Nanobody replacements at an interface with SRP19

The target is archaeal SRP19, with the sequence: MSEDRAIVIYPEYFDFNLNRSQGRKVPVNISVKKPNVEEIFGILKNLGSSVKKSQKSHSSNWHSELGSINLFYEGTKVSLLHKIGKELKIIRKTD

The starting nanobody, numbered sequentially along its chain, is: QVQLVESGGGVVQPGRSLRLSCAASGSVSRIHTMGWYRQAPGKQRELVASIQVRTGTTNYADSVKGRFTISRDNSKNTMYLQMNSLKPEDTAVYYCYAWTAGRDSSGRRTYPDYWGQGTQVTVSS

Here is the predicted structure of the unmutated complex.
């Protein structure tokens, strides 16, 4: 059976100011200050599968207007999150 | 801030090849991803191929894998799409695309995209 995995990505996953219980999902060395959905969407929209922005925010962050991203991805969520974090560091260095 | 100019479109028979070019000018140092999208009549614009400028990492739509190759010449700020084994279903307007990172006048990070005007590719006997 071959299936795409439905994945939800929250910007909080990459926020170095959050601990893991607050929503961070990657190591701090591939985290950035104030991650946002637009940069993550730009990283992801060229990966092929359907990528859609959403207004749904991470449940632990009521101050956030960050939203989320929904996509289908053939790899694991963990591997995707690490790719995104590494790309975020690259984008922030050339900014 | 970024201008994109496509070339290389045309009319070809099935099974033939075309090479598209996209020349980028302006604030080219801000470009992080370049790519090709296409739009056939009555259909939504779809990603064909993309390339991450700094790493050379590529991505392809399933419908073109093995037939199309994206590449970039960093010294010329030019991206190419080699299209081999063309099929009638490849008929579309092909758009060059660039995704950038910059800042607005208040210093906030922005991630604008830029589009070329498009070049027609027609595959028919």
């Amino acid at each position: 059976m071959s299936e795409d995995r439905a994945i939800v990505i929250y910007p909080e996953y990459f926020d170095f100011n959050l601990n893991r219980s607050q929503g961070r999902k990657v190591p701090v060395n591939i985290s950035v200050k104030k991650p946002n959905v637009e940069e993550i969407f730009g990283i992801l929209k060229n990966l092929g599968s359907s990528v859609k922005k959403s207004q749904k925010s991470h449940s632990s962050n009521w101050h956030s207007e960050l939203g989320s991203i929904n996509l289908f991805y053939e790899g694991t969520k963990v591997s995707l999150l690490h790719k995104i974090g590494k790309e975020l560091k690259i984008i922030r260095k050339t900014d | 801030q970024v201008q994109l100019v496509e070339s290389g479109g045309g009319v070809v028979q099935p099974g033939r090849s075309l090479r598209l070019s996209c020349a980028a000018s302006g604030s080219v140092s801000r470009i992080h991803t370049m790519g090709w999208y296409r739009q056939a009549p009555g259909k939504q614009r779809e990603l064909v191929a993309s390339i991450q400028v700094r790493t050379g990492t590529t991505n392809y739509a399933d419908s073109v894998k093995g037939r199309f190759t994206i590449s970039r010449d960093n010294s010329k700020n030019t991206m190419y799409l080699q299209m081999n084994s063309l099929k009638p279903e490849d008929t579309a307007v092909y758009y060059c695309y660039a995704w950038t990172a910059g800042r607005d006048s208040s210093g906030r990070r922005t991630y604008p995209d830029y589009w070329g005007q498009g070049t027609q590719v027609t595959v028919s006997s």

All structures and binding effects described here are computed; none is measured.

1. Binding to the target under His32→Leu is predicted to improve. In the binder's CDR1, histidine lies against target Ile91 and Thr94 and hydrogen-bonds to the threonine. Leucine gives up the bond but keeps both neighbours, suggesting that a nonpolar fit beside the isoleucine is worth more than the polar link. This mutant becomes the running best.

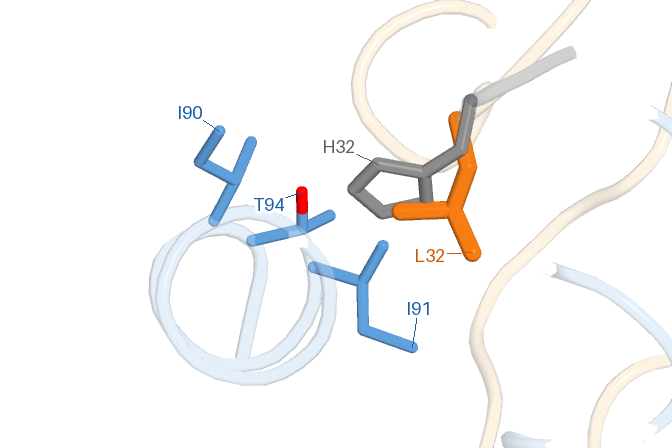
His32→Leu beside target Ile90, Ile91 and Thr94, with the old side chain gray, the new one orange and target residues blue. Dashes in these pictures mark polar contacts in a single prediction; the text follows the consensus of the predictions, so the two can differ.

2. Relative to the running best, the Arg103→Gly mutant reduces predicted binding. This CDR3 arginine forms a salt bridge with target Asp95, whereas glycine, having no side chain, makes no lasting contact. The lost charge pair is the likely cost, and arginine stays.

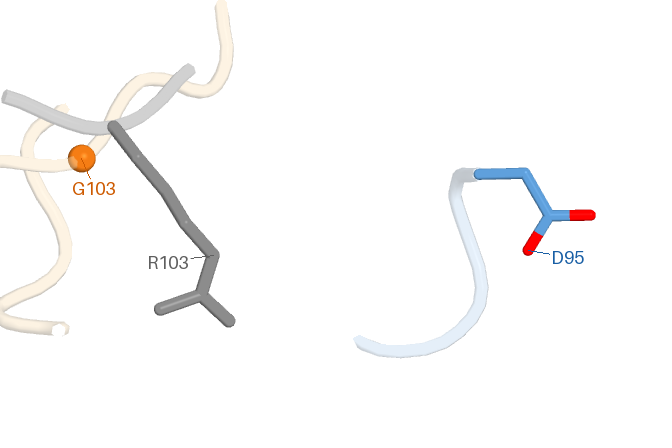
Arg103→Gly with target Asp95.

3. With Arg30→Leu/Arg109→Tyr, the binder is predicted to underperform the running best by a wide margin. Beforehand, Arg30 in CDR1 grazes target Thr94 and Asp95, while Arg109 in CDR3 rests against target Arg92 and pairs with Asp95. The mutant cannot be placed reliably on the target, so its contacts are unknown. Removing positive charge near the aspartate may matter, but the replacements cannot be judged separately here. Both are dropped.

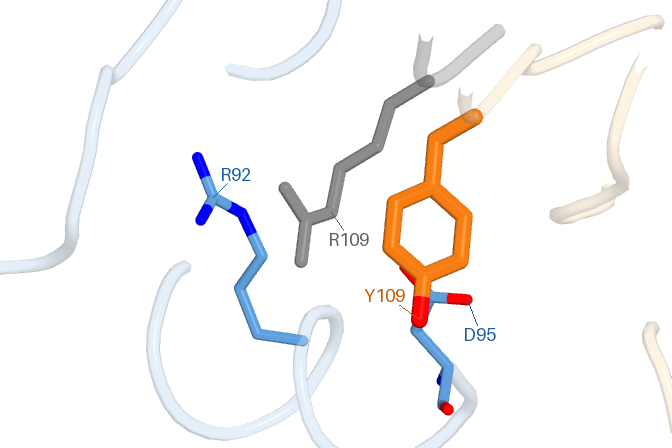
Arg109→Tyr near target Arg92 and Asp95, with the mutant laid onto the earlier design's pose.

4. The effect of Arg103→His on target engagement is a predicted reduction. Histidine, shorter and mostly uncharged at neutral pH, only brushes target Asp95, where arginine makes a salt bridge. Together with the glycine result, this suggests that the position needs reach and positive charge. Arginine is retained.

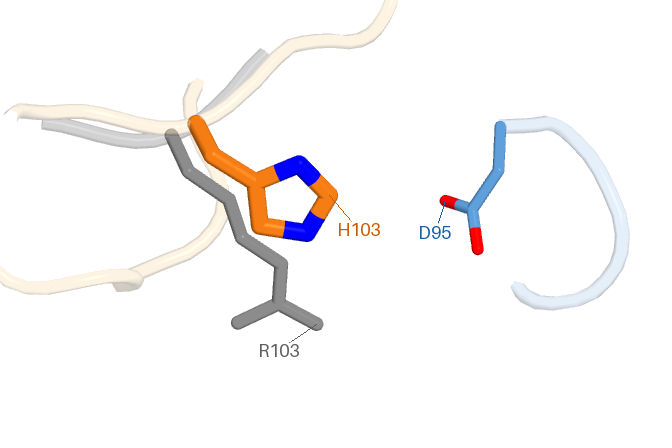
Arg103→His with target Asp95.

5. The computed consequence of Pro112→Gly/Asp113→Glu is strengthened binding. Neither proline nor glycine at this CDR3 position holds a contact with the target, and glutamate preserves the aspartate's salt bridge to target Lys45. Elsewhere, binder Arg54 gains a hydrogen bond to the backbone of target Lys93, and Arg109 bonds to the backbone of target Ile91 and Thr94. A freer loop or a longer acid may let the binder settle better, though neither replacement can take sole credit. The pair is carried forward.

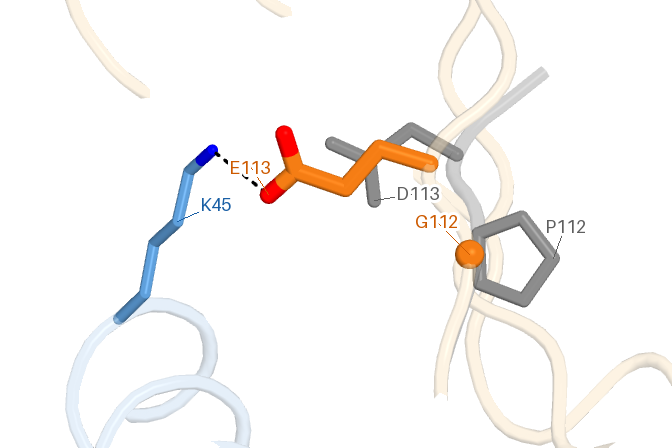
Pro112→Gly/Asp113→Glu with target Lys45.

6. Binding under Asn59→Trp is predicted to be preserved. The CDR2 asparagine lies against target Leu47. Tryptophan keeps that contact, hydrogen-bonds to the leucine's backbone and extends to target Gly48. The extra contacts bring no evident benefit, and the running best keeps asparagine.

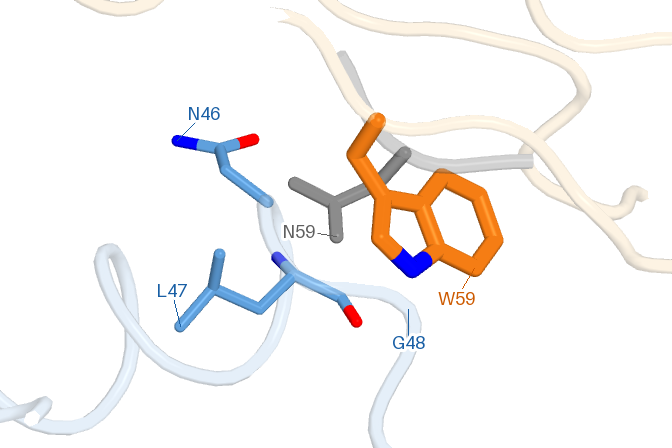
Asn59→Trp beside target Asn46, Leu47 and Gly48.

7. What Thr33→Phe does to predicted binding is improve it. The small CDR1 threonine touches target Asn46, while phenylalanine spans both Asn46 and Glu87. Binder Arg30 also gains a hydrogen bond to the backbone of target Asp95, and Arg54 gains one to target Thr94. The ring probably fills space that threonine leaves open between these helical residues. This mutant is the new running best.

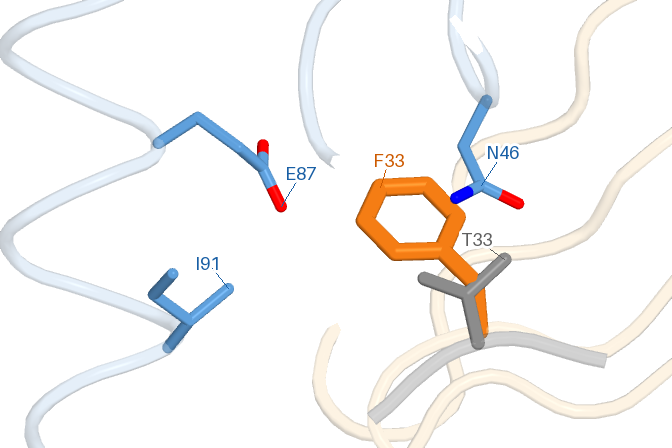
Thr33→Phe among target Asn46, Glu87 and Ile91.

8. Assessed alone, Arg109→Tyr falls far below the running best in predicted binding. Arginine hydrogen-bonds to the backbone of target Ile91 and Thr94, despite lying near the like charge of target Arg92. Tyrosine removes that repulsion and rests against Ile91 and Arg92, but makes neither bond, and binder Arg30 loses its hold on target Asp95. Backbone bonding at the end of the helix appears to outweigh the charge penalty, so arginine stays.

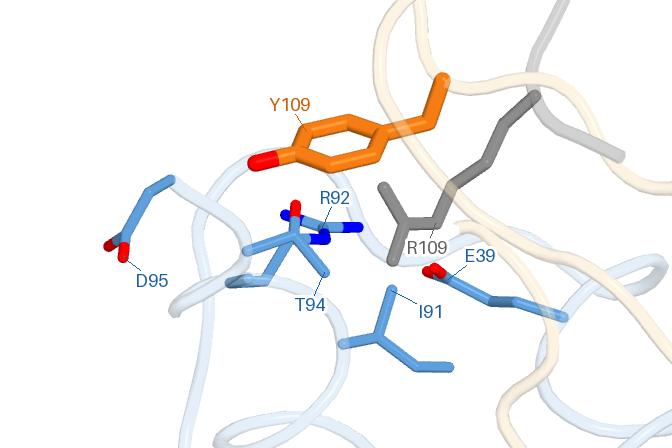
Arg109→Tyr with target Glu39, Ile91, Arg92, Thr94 and Asp95.

9. The predicted effect of Ser29→Asn on target engagement is essentially nil. Both small polar residues only skim target Thr94 from the edge of CDR1, so there is little to gain or lose. Serine remains.

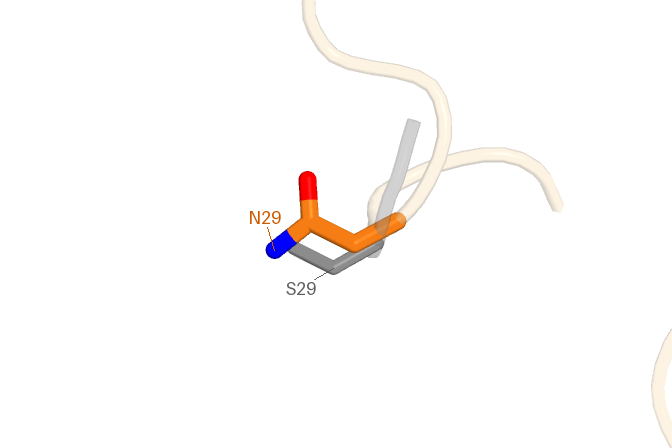
Ser29→Asn, with no target residue close enough to be drawn.

10. The consequence of Tyr97→Ile is greatly weakened binding in the prediction. In the running best, this tyrosine at the base of CDR3 has only a glancing contact with target Asn46, yet the mutant yields no dependable bound arrangement. So slight a contact does not explain the result; the ring may instead support the binder's own loop. Tyrosine is kept.

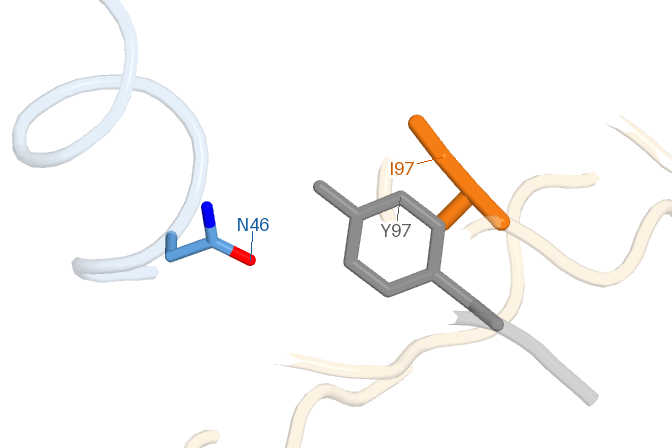
Tyr97→Ile near target Asn46.

11. Binding under Trp99→Phe is predicted to be severely impaired. The CDR3 tryptophan covers target Glu39, Gly42, Ile43 and Ile91, bridging two helices, whereas phenylalanine touches only Gly42. Binder Phe33 picks up contacts with the isoleucines, but the mutant still falls short. A glycine leaves room on a helix surface for a broad ring, and the full indole seems necessary to cover this patch. Tryptophan stays.

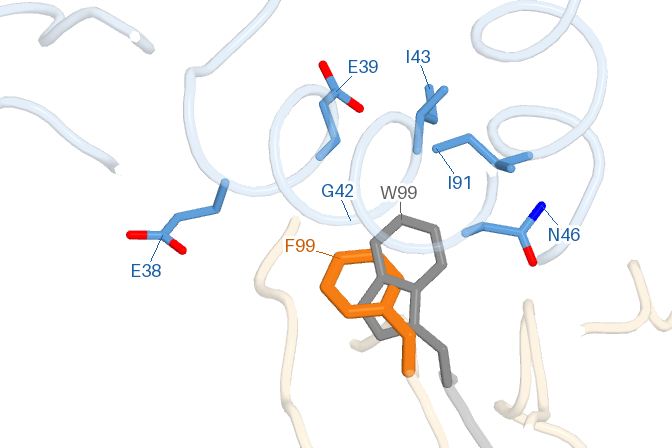
Trp99→Phe among target Glu38, Glu39, Gly42, Ile43, Asn46 and Ile91.

12. Relative to the running best, Arg109→Tyr/Tyr111→Pro sharply reduces predicted binding. Tyr109 again lacks the arginine's bonds to target Ile91 and Thr94, although its backbone now bonds to target Asn36. Further along CDR3, Tyr111 hydrogen-bonds to target Glu39 and touches Ile91; proline lies against Glu38 and Glu39 with no hydroxyl to donate. Since Arg109→Tyr is very costly alone, the proline's share is uncertain. Neither is adopted.

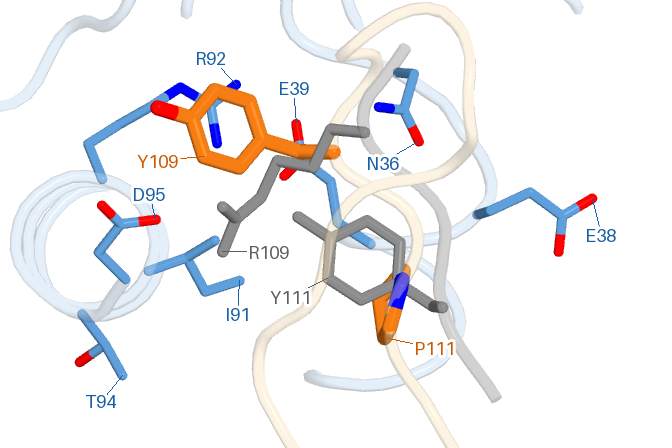
Arg109→Tyr/Tyr111→Pro with target Asn36, Glu38, Glu39, Ile91, Arg92, Thr94 and Asp95.

13. With Phe33→Tyr/Ala101→Gly, the binder is expected to underperform the running best. Tyrosine keeps the ring's contacts with target Asn46 and Glu87 and adds a hydrogen bond to the glutamate. Glycine in CDR3 loses alanine's faint contact with target Thr94. Meanwhile, binder Arg109 trades its backbone bonds for a salt bridge with target Asp95, and Arg30 loses its bond to that residue. These shifts may outweigh the new hydrogen bond, but either replacement could cause them. Both are discarded.

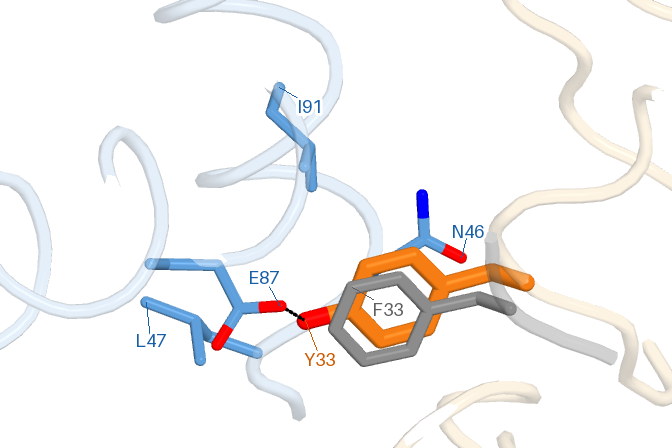
Phe33→Tyr among target Asn46, Leu47, Glu87 and Ile91.

14. The computed effect of Phe33→His is reduced target engagement. Histidine still lies against target Asn46, but exchanges phenylalanine's close fit against Glu87 for a hydrogen bond. Burying polar groups costs interactions with water, which the bond may not repay. The site seems to prefer a nonpolar ring, and phenylalanine is retained.

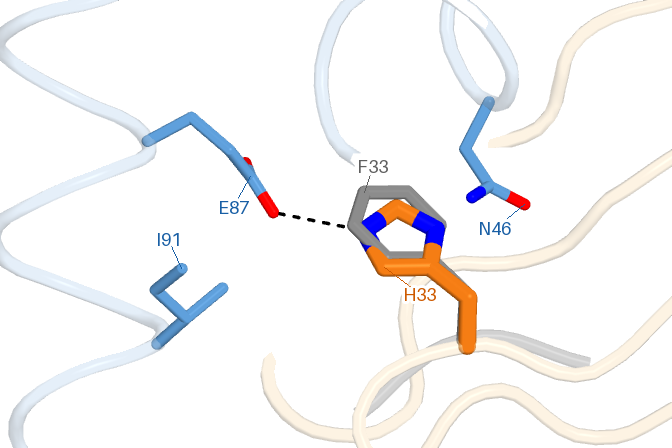
Phe33→His among target Asn46, Glu87 and Ile91.

15. The predicted consequence of Arg30→Leu/Arg103→Asp is much weaker binding. Arg30 bonds to the backbone of target Asp95 and Arg103 forms a salt bridge with it, while neither replacement keeps a stable contact. Binder Arg109 also loses its bond to target Thr94. Stripping away positive charge and adding an acid probably suits this acidic chain end poorly, though the individual costs are unresolved. Both arginines stay.

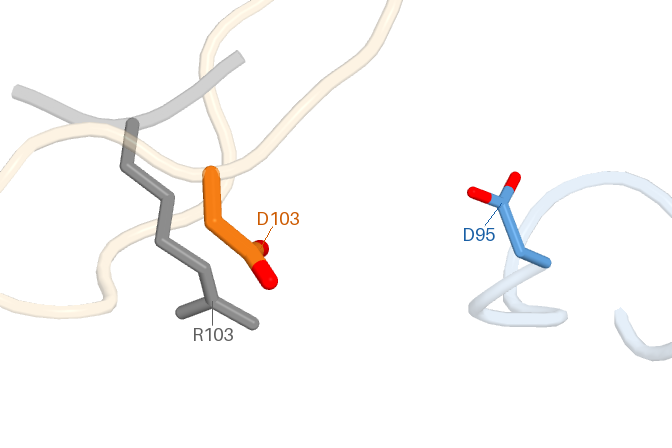
Arg103→Asp with target Asp95.

16. Binding under Arg30→Glu is predicted to be impaired. Glutamate cannot donate the arginine's hydrogen bond to the backbone of target Asp95 and holds no contact of its own. The salt bridge from binder Arg103 also disappears, as does the contact of Leu32 with target Thr94. The charge reversal plausibly loosens this whole corner of the interface, and it is not carried forward.

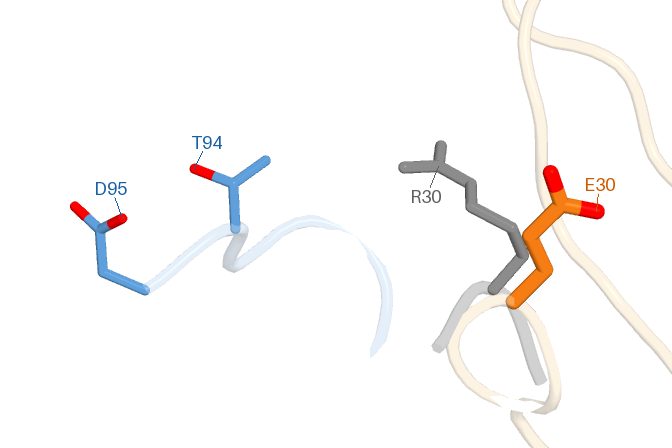
Arg30→Glu near target Thr94 and Asp95.

17. What Leu32→Val/Ala101→Asn does to predicted binding is reduce it greatly. The shorter valine keeps target Ile91 but no longer reaches Thr94, and asparagine grazes Ile91 where alanine grazed Thr94. Binder Arg30 and Arg54 lose their hydrogen bonds to target Asp95 and Thr94, respectively. Lost reach at position 32 or added bulk at 101 could be responsible, and neither replacement is kept.

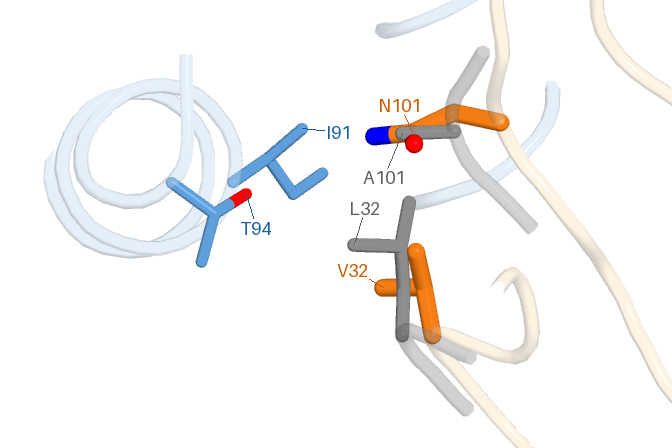
Leu32→Val/Ala101→Asn beside target Ile91 and Thr94.

The best design overall is mutant 7, which carries His32→Leu/Thr33→Phe/Pro112→Gly/Asp113→Glu. It is predicted to bind far better than the starting nanobody, with a confidently modelled interface. Its sequence is: QVQLVESGGGVVQPGRSLRLSCAASGSVSRILFMGWYRQAPGKQRELVASIQVRTGTTNYADSVKGRFTISRDNSKNTMYLQMNSLKPEDTAVYYCYAWTAGRDSSGRRTYGEYWGQGTQVTVSS

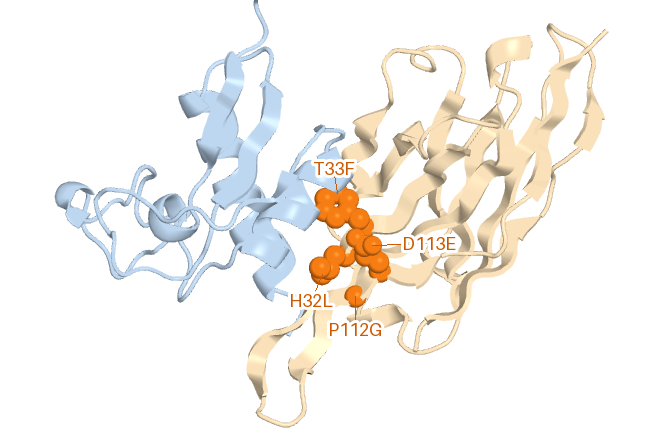
The whole final complex, with the target pale blue, the binder pale orange and side chains that differ from the start as orange spheres.

Against SRP19, the predictions favor a nonpolar centre bordered by well-placed polar groups. The centre takes a broad aromatic, binder Trp99, over target Glu39, Gly42, Ile43 and Ile91; a nonpolar ring, Phe33, between target Asn46 and Glu87; and an aliphatic side chain, Leu32, long enough to span target Ile91 and Thr94. Toward the target's C-terminus, they favor long, positive hydrogen-bond donors: binder Arg109 for the backbone of Ile91 and Thr94, and Arg30 and Arg103 for Asp95. Binder Arg54 also bonds here, and Tyr111 bonds to target Glu39, though neither is tested alone. Glu113 pairs with target Lys45 and is favored together with Gly112, while Tyr97 is worth keeping despite its slight contact.

The replacements tried at binder positions 29 and 59 make little predicted difference. The predictions disfavor a smaller ring at 99, isoleucine at 97, histidine at 33, tyrosine at 109, and neutral or acidic residues in place of the arginines facing target Asp95.